Researcher: The target is a RelE/ParE family toxin from a type II toxin-antitoxin system of Bacillota: MQKYRIVITDLAEADLRDIANYIANELLEPTTARKMITRIAEATFQLEQMPFRNGLVRDERLAANGIRHILVDSYIVFYVISEKEETVTIIRILYGKRQWSSLL

The starting design is an antibody Fv: VH: QVELVQSGAEVKKPGESLKISCKGSGYTFTKYNIGWVRQAPGKGLEWMGIINPKNSLTRYSPSFQGQVTISADKSISTAYLQWSSLKASDTAMYYCARGETSFPRDHFDYWGQGTLVTVSS VL: DIALTQPASVSGSPGQSITISCTGTSSNIGGNEFVSWYQQHPGKAPKLMIYEVDDRPSGVSNRFSGSKSGNTASLTISGLQAEDEADYYCSSIDNIRGGSVFGGGTKLTVL

Computed backbone of the complex, before any changes:
Amino acid sequence: MQKYRIVITDLAEADLRDIANYIANELLEPTTARKMITRIAEATFQLEQMPFRNGLVRDERLAANGIRHILVDSYIVFYVISEKEETVTIIRILYGKRQWSSLL
Amino acid sequence: QVELVQSGAEVKKPGESLKISCKGSGYTFTKYNIGWVRQAPGKGLEWMGIINPKNSLTRYSPSFQGQVTISADKSISTAYLQWSSLKASDTAMYYCARGETSFPRDHFDYWGQGTLVTVSS
Amino acid sequence: DIALTQPASVSGSPGQSITISCTGTSSNIGGNEFVSWYQQHPGKAPKLMIYEVDDRPSGVSNRFSGSKSGNTASLTISGLQAEDEADYYCSSIDNIRGGSVFGGGTKLTVL
């Protein structure tokens, strides 16, 4: 069974911290923030196996660059796959309503 | 059916203490935050702070940190705004408002009728 | 402390469309999707008209629409009516200051 290594970019890590901070400190829901971070982490760890199962984004430019996504509640995890390096790179984690195509 | 009912108008002198209330009904009180907004006569809205009644966590605007205390008693579905020593500059209308906590959201969807606080010699 | 800039007043005639601007920074309007608009008639509490940039609560007319570009959010009122005459406030969270900030307010006059 082929397993891919998961790599998180500095930008995606900052996105995750921003999500956690918003829920915990602006909404005053620290328990919900931890649950959300756990859900996102679980979804990204599933990419170790069958990372091609999730679809390319609908934007034609981004899809041509191999950008794929997972939906986790209101958030979108964007990633790319390197078959040569057997690596999945998490590039951004963004609120789905944001104009995310310009941030990729 | 969602309703926020605030305590009545207050006329106070400088140096006096005051605690005004905001009672929520028609919804599960602990599922929403309560924010407080000040409006001085003829002026705009100012965000003062917010409380989560479920866990009593609060956050204050820097302009109001240490100037007021926001609290809640979830057993009676009531939030409070209080001063230990009023100043004439505290004369204003004070609104409470319900903050959406459904993730991810942050807006005031229902407002109380306002409590007018007048502080004069 | 006002972090968001609105024009002091705008006016329009019945049936016209008007737009109210709200300008902030990359720490608030430019950096998140949590922008709201409130309408306040004289002597009344504010009423939520728009949240999350462009969403309307149930019961708010579709004549009210919101948008943003860069650091500026906009409220557009189409088919202007006399009852639209009110003060309008924008708000956003601010990631550096913490909490929400309001704009200074805009008085809309219907001529």

How does it sit?

Modeller: The heavy chain meets the target from Y22 to P30, where a helix runs into a loop, and also reaches Y75 and Y95. The light chain touches Y22, E26, Y95 and the basic pair K97 and R98. Antibody residues are marked heavy or light, the rest are the target's, and numbering is sequential along each chain. All structures and outcomes here are computed predictions, with no binding measurements behind them.

Researcher: Is the heavy N33->E mutant a poorer binder than the starting baseline?

Modeller: Yes, it is predicted to be far poorer. In CDR-H1, the asparagine hydrogen-bonds to the backbone of L27. The mutant has no reliable pose, but glutamate's inability to donate a hydrogen bond may be the cause.

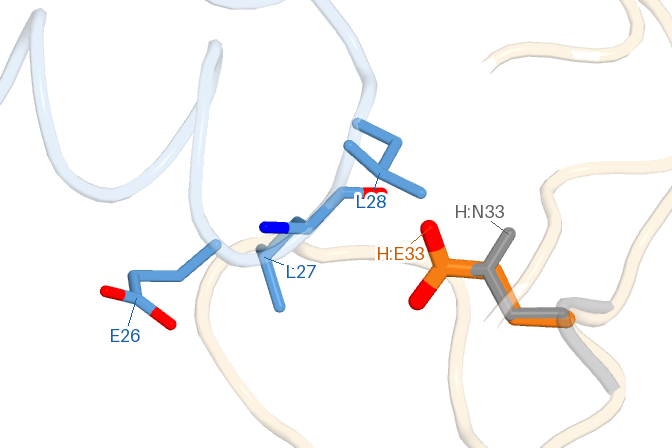
Heavy N33->E overlaid on the baseline pose near E26, L27 and L28, with the old side chain gray, the new one orange and target residues blue. Each close-up shows one of several predicted models, with close polar atoms joined by dashes; a bond that most other predictions lack is treated as absent in the text.

Researcher: Should I expect heavy N33->W + heavy D106->W to boost binding?

Modeller: No, expect a steep decline. Bulky rings replace both that asparagine and a CDR-H3 aspartate lying against Y22 and L27. The resulting pose is uncertain, and neither mutation can be blamed alone.

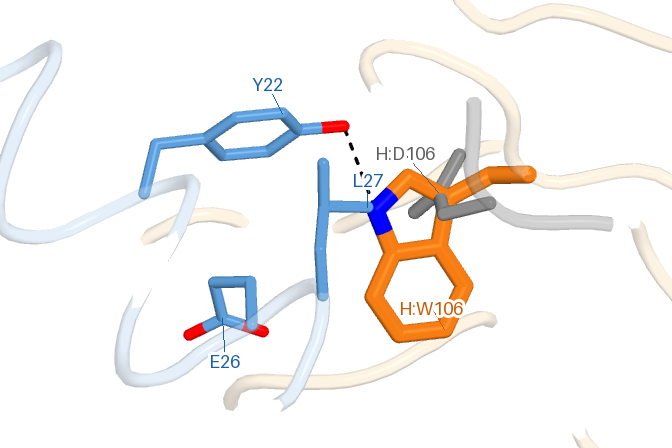
Heavy D106->W with target Y22, E26 and L27.

Researcher: Is heavy F103->L a gain or a loss for binding?

Modeller: Neither, by prediction. This CDR-H3 position keeps I23 while trading M36 and Y75 for T32, and heavy P104 picks up Y75. The aromatic ring seems dispensable, though the baseline stays unchanged.

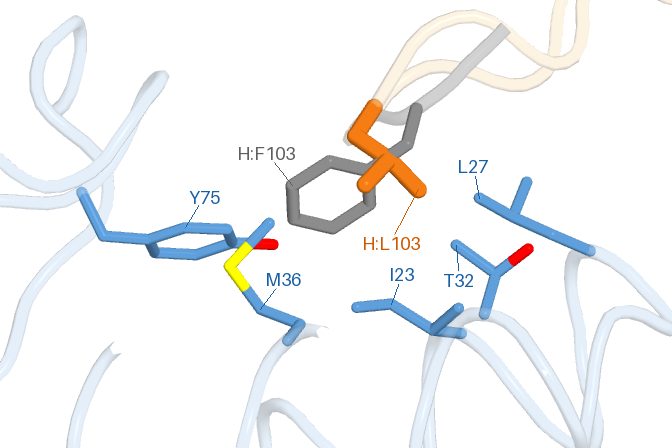
Heavy F103->L with target I23, T32, M36 and Y75.

Researcher: Predict the consequence of light I93->V for target engagement.

Modeller: Much weaker engagement is expected. The CDR-L3 isoleucine rests against Y22 and E26. Valine, one carbon smaller, may fill that space poorly, although the mutant cannot be placed with confidence.

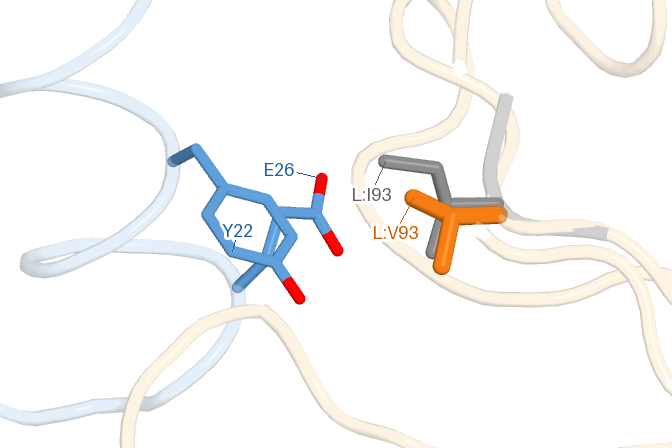
Light I93->V overlaid on the baseline pose near target Y22 and E26.

Researcher: Does heavy I50->S + heavy N52->K make a poorer binder?

Modeller: Yes, a far poorer one as modelled, with no dependable pose. In CDR-H2, heavy I50 only grazes L28, whereas heavy N52 packs against it and hydrogen-bonds to its backbone and to E29. Disrupting that network could explain the drop, but the mutations are not separated.

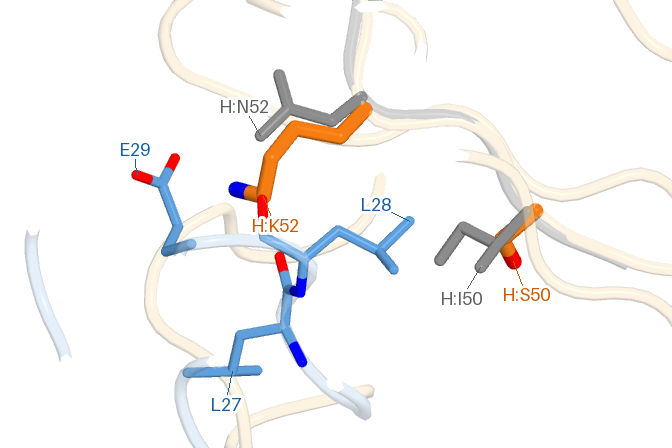
Heavy I50->S + heavy N52->K overlaid on the baseline pose near target L27, L28 and E29.

Researcher: Should light D55->Y boost binding?

Modeller: No, expect a decline. This CDR-L2 aspartate forms a salt bridge with K97. The new pose is uncertain, but neutral tyrosine cannot supply that charge pairing.

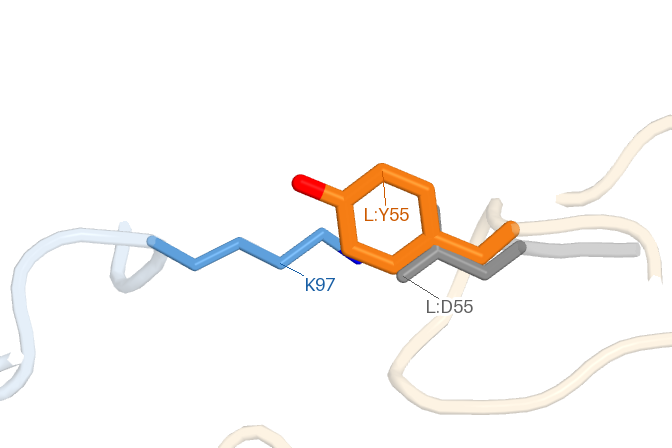
Light D55->Y with target K97.

Researcher: Is heavy G99->R + heavy F103->L a gain or a loss?

Modeller: A predicted gain, and both join the baseline. Where the CDR-H3 glycine has no lasting contact, arginine hydrogen-bonds to the backbone of E26. The leucine gives up the phenylalanine's packing and just brushes L27 and S74. Since leucine alone is neutral, the arginine probably drives the gain.

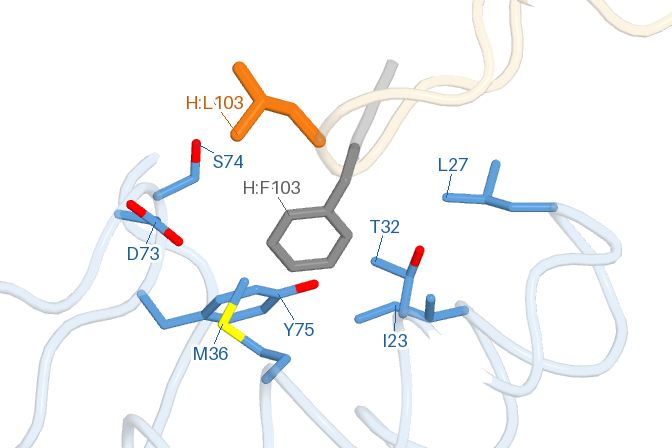
Heavy F103->L with target I23, L27, M36, S74 and Y75.

Researcher: What does heavy Y32->H do to engagement?

Modeller: It is predicted to strengthen it, and is carried forward. Neither CDR-H1 side chain steadily touches the target, so the effect looks indirect. Heavy R99 gains packing and a hydrogen bond at L27, and the heavy L103 backbone bonds to S74, while some contacts with E29 and Y22 go.

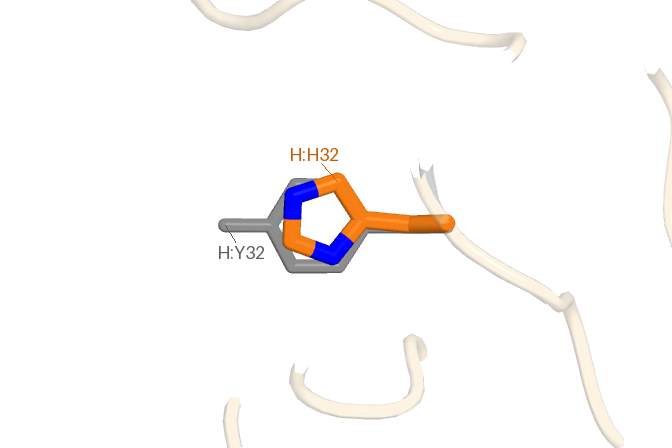
Heavy Y32->H, with no target residue close enough to draw.

Researcher: Is the heavy P104->V mutant a poorer binder?

Modeller: Yes, far poorer in the prediction. The CDR-H3 proline nestles among Y22, Y75 and Y95, with a backbone hydrogen bond to Y22. Valine touches S74, Y75 and Y95 but loses Y22, and the heavy L103 bond to S74 disappears. Proline's rigidity may hold the loop in shape.

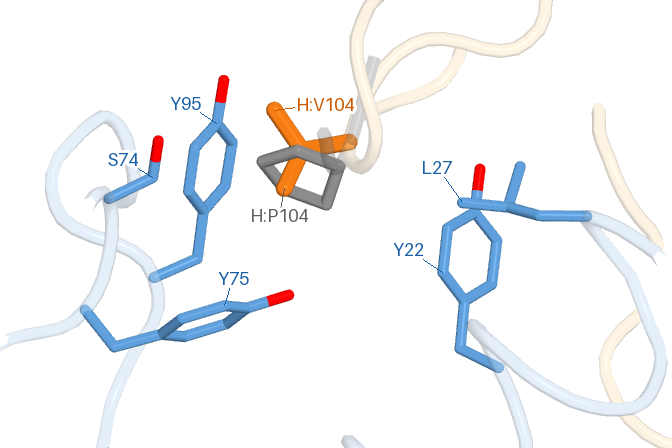
Heavy P104->V with target Y22, S74, Y75 and Y95.

Researcher: Should I expect a boost from light G99->R?

Modeller: No, expect a large decline. This CDR-L3 glycine bonds to E26 through its backbone, while arginine finds no stable contact despite its complementary charge. The site may need glycine's small size or flexibility.

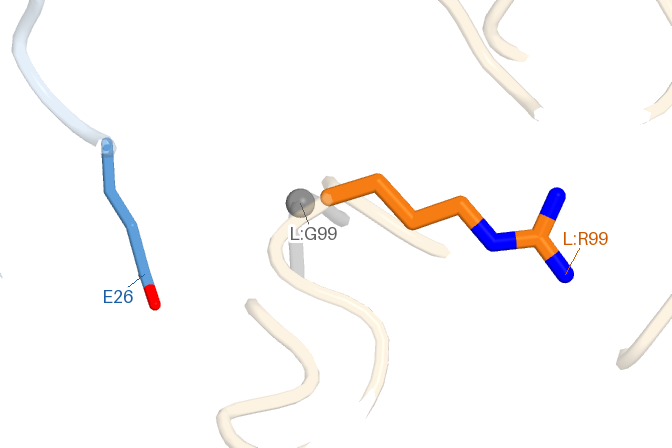
Light G99->R with target E26.

Researcher: In your view, is heavy R105->P a gain or a loss?

Modeller: A computed loss. The CDR-H3 arginine only skims Y22, L27 and Y95. With proline, the backbone bonds to Y22, but heavy D106 loses its own bond there. That exchange does not clearly explain the result.

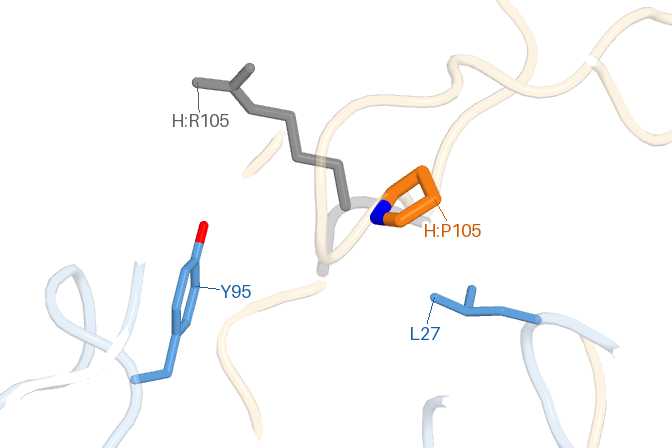
Heavy R105->P with target L27 and Y95.

Researcher: Predict the effect of heavy D106->H on engagement.

Modeller: Stronger engagement is expected, and this becomes the baseline. Aspartate hydrogen-bonds to Y22 but puts a negative charge beside E26. Histidine gives up the bond and stays against L27, so relief of charge repulsion is the likely benefit.

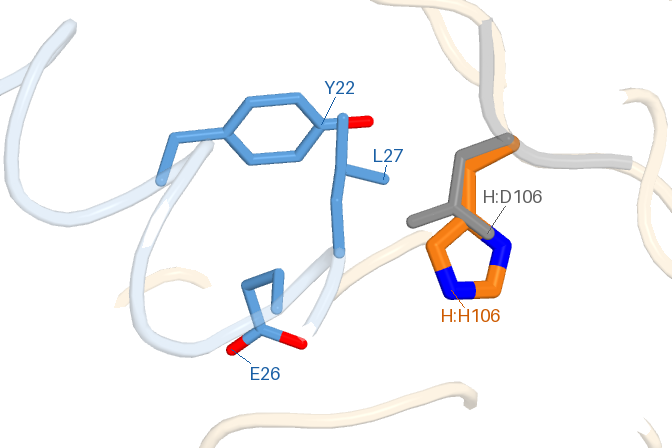
Heavy D106->H with target Y22, E26 and L27.

Researcher: Does heavy R99->K give a poorer binder?

Modeller: Yes, a much poorer one is predicted. Arginine now lies against L27, whereas lysine makes no persistent contact, and heavy H106 also leaves L27. Positive charge alone appears insufficient.

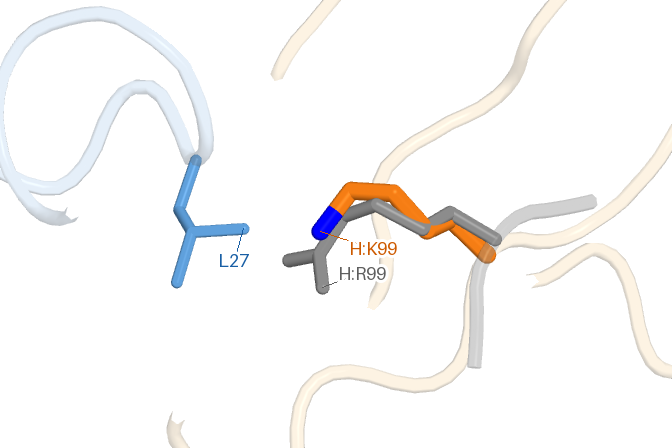
Heavy R99->K with target L27.

Researcher: Is heavy R59->Y likely to boost binding?

Modeller: No, expect a decline. This CDR-H2 arginine forms a salt bridge with E26 and bonds to the backbone of N25. Tyrosine exchanges both for a glancing touch on L28, which suggests those polar contacts matter.

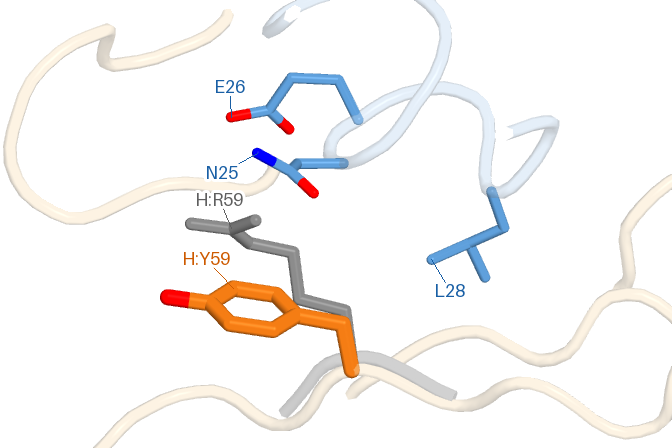
Heavy R59->Y with target N25, E26 and L28.

Researcher: Is light E33->G a gain or a loss?

Modeller: A large predicted loss. The CDR-L1 glutamate lies along K97 and R98, and glycine has no side chain to do so. Light N32 and light E52 gain contacts with that pair, apparently too little to compensate, while CDR-H3 loses contacts with L27, S74 and Y75.

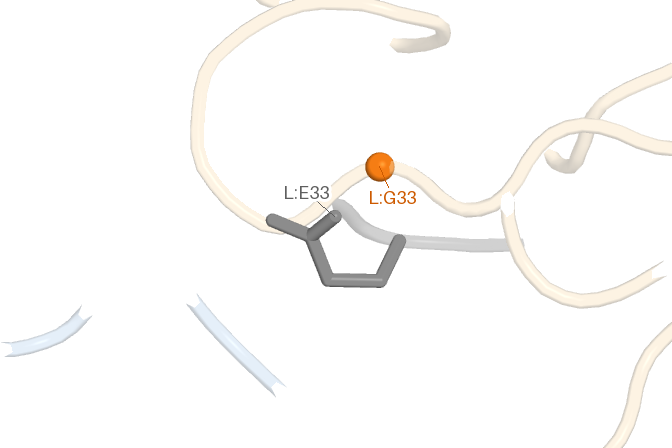
Light E33->G, with the old binder overlaid on the new pose and no target residue close enough to draw.

Researcher: What is the consequence of heavy R99->M + heavy H106->F for engagement?

Modeller: Little change is predicted, so the baseline stands. Methionine touches L27 more faintly than arginine, while phenylalanine preserves the histidine's packing there. Added packing elsewhere, including heavy I50 on L28, may compensate, but the mutations' separate effects are unknown.

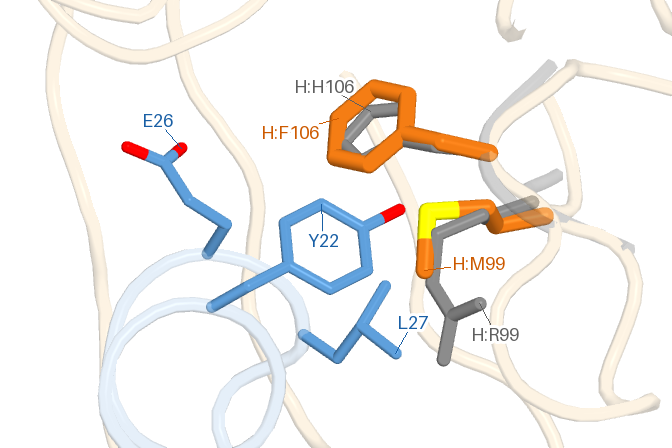
Heavy R99->M + heavy H106->F with target Y22, E26 and L27.

Researcher: Is the light E33->N + light F34->Y mutant a poorer binder?

Modeller: Yes, far poorer as modelled. Asparagine swaps packing on K97 and R98 for a bond to the K97 backbone. Tyrosine retains the phenylalanine's contacts with Y22 and Y95, though light E52 stops packing against Y95. Losing a negative charge beside the basic pair may hurt, but so might the added hydroxyl.

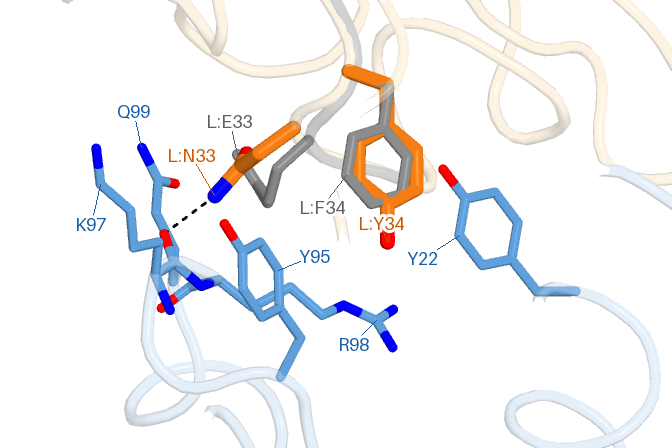
Light E33->N + light F34->Y with target Y22, Y95, K97 and R98.

Researcher: Should I expect heavy R99->W to boost binding?

Modeller: No, expect a sharp decline. Unlike arginine, tryptophan hardly meets L27. Heavy H106 also loses L27 and heavy P104 loses Y75, so the large ring may distort the loop.

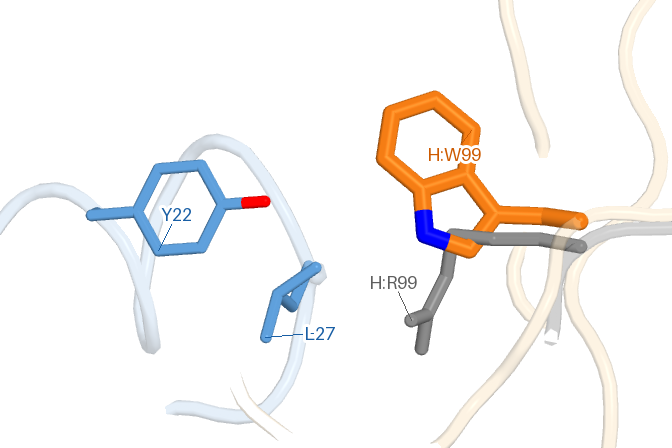
Heavy R99->W with target Y22 and L27.

Researcher: Which design is best overall?

Modeller: The one carrying heavy Y32->H + heavy G99->R + heavy F103->L + heavy D106->H. It has a confidently modelled interface and is predicted to bind far better than the start.

Its sequence is: VH: QVELVQSGAEVKKPGESLKISCKGSGYTFTKHNIGWVRQAPGKGLEWMGIINPKNSLTRYSPSFQGQVTISADKSISTAYLQWSSLKASDTAMYYCARRETSLPRHHFDYWGQGTLVTVSS VL: DIALTQPASVSGSPGQSITISCTGTSSNIGGNEFVSWYQQHPGKAPKLMIYEVDDRPSGVSNRFSGSKSGNTASLTISGLQAEDEADYYCSSIDNIRGGSVFGGGTKLTVL

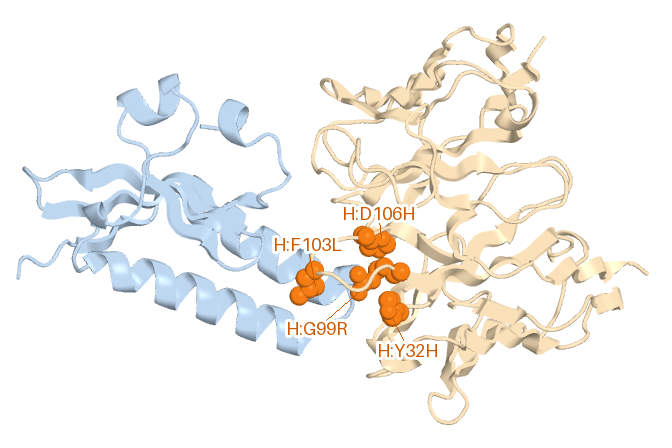
The final complex, with the target pale blue, the binder pale orange and side chains that differ from the start as orange spheres.

Researcher: What does this target want from a binder?

Modeller: The predictions favor covering L27 without putting a negative charge beside E26. Arginine at heavy 99 with histidine at heavy 106 does this, and methionine paired with phenylalanine does about as well. They also favor asparagines at heavy 33 and probably heavy 52 for the target's backbone, with heavy R59, light I93 and light G99 around E26. Heavy P104 suits the tyrosine cluster, and acidic side chains at light 33 and light 55 suit the K97 and R98 patch. Heavy 103 accepts leucine or phenylalanine, while histidine at heavy 32 seems to help indirectly.

They disfavor lysine or tryptophan at heavy 99, proline at heavy 105, and removing the salt bridges to E26 or K97. Even a conservative change, such as valine at light 93, can carry a large predicted cost.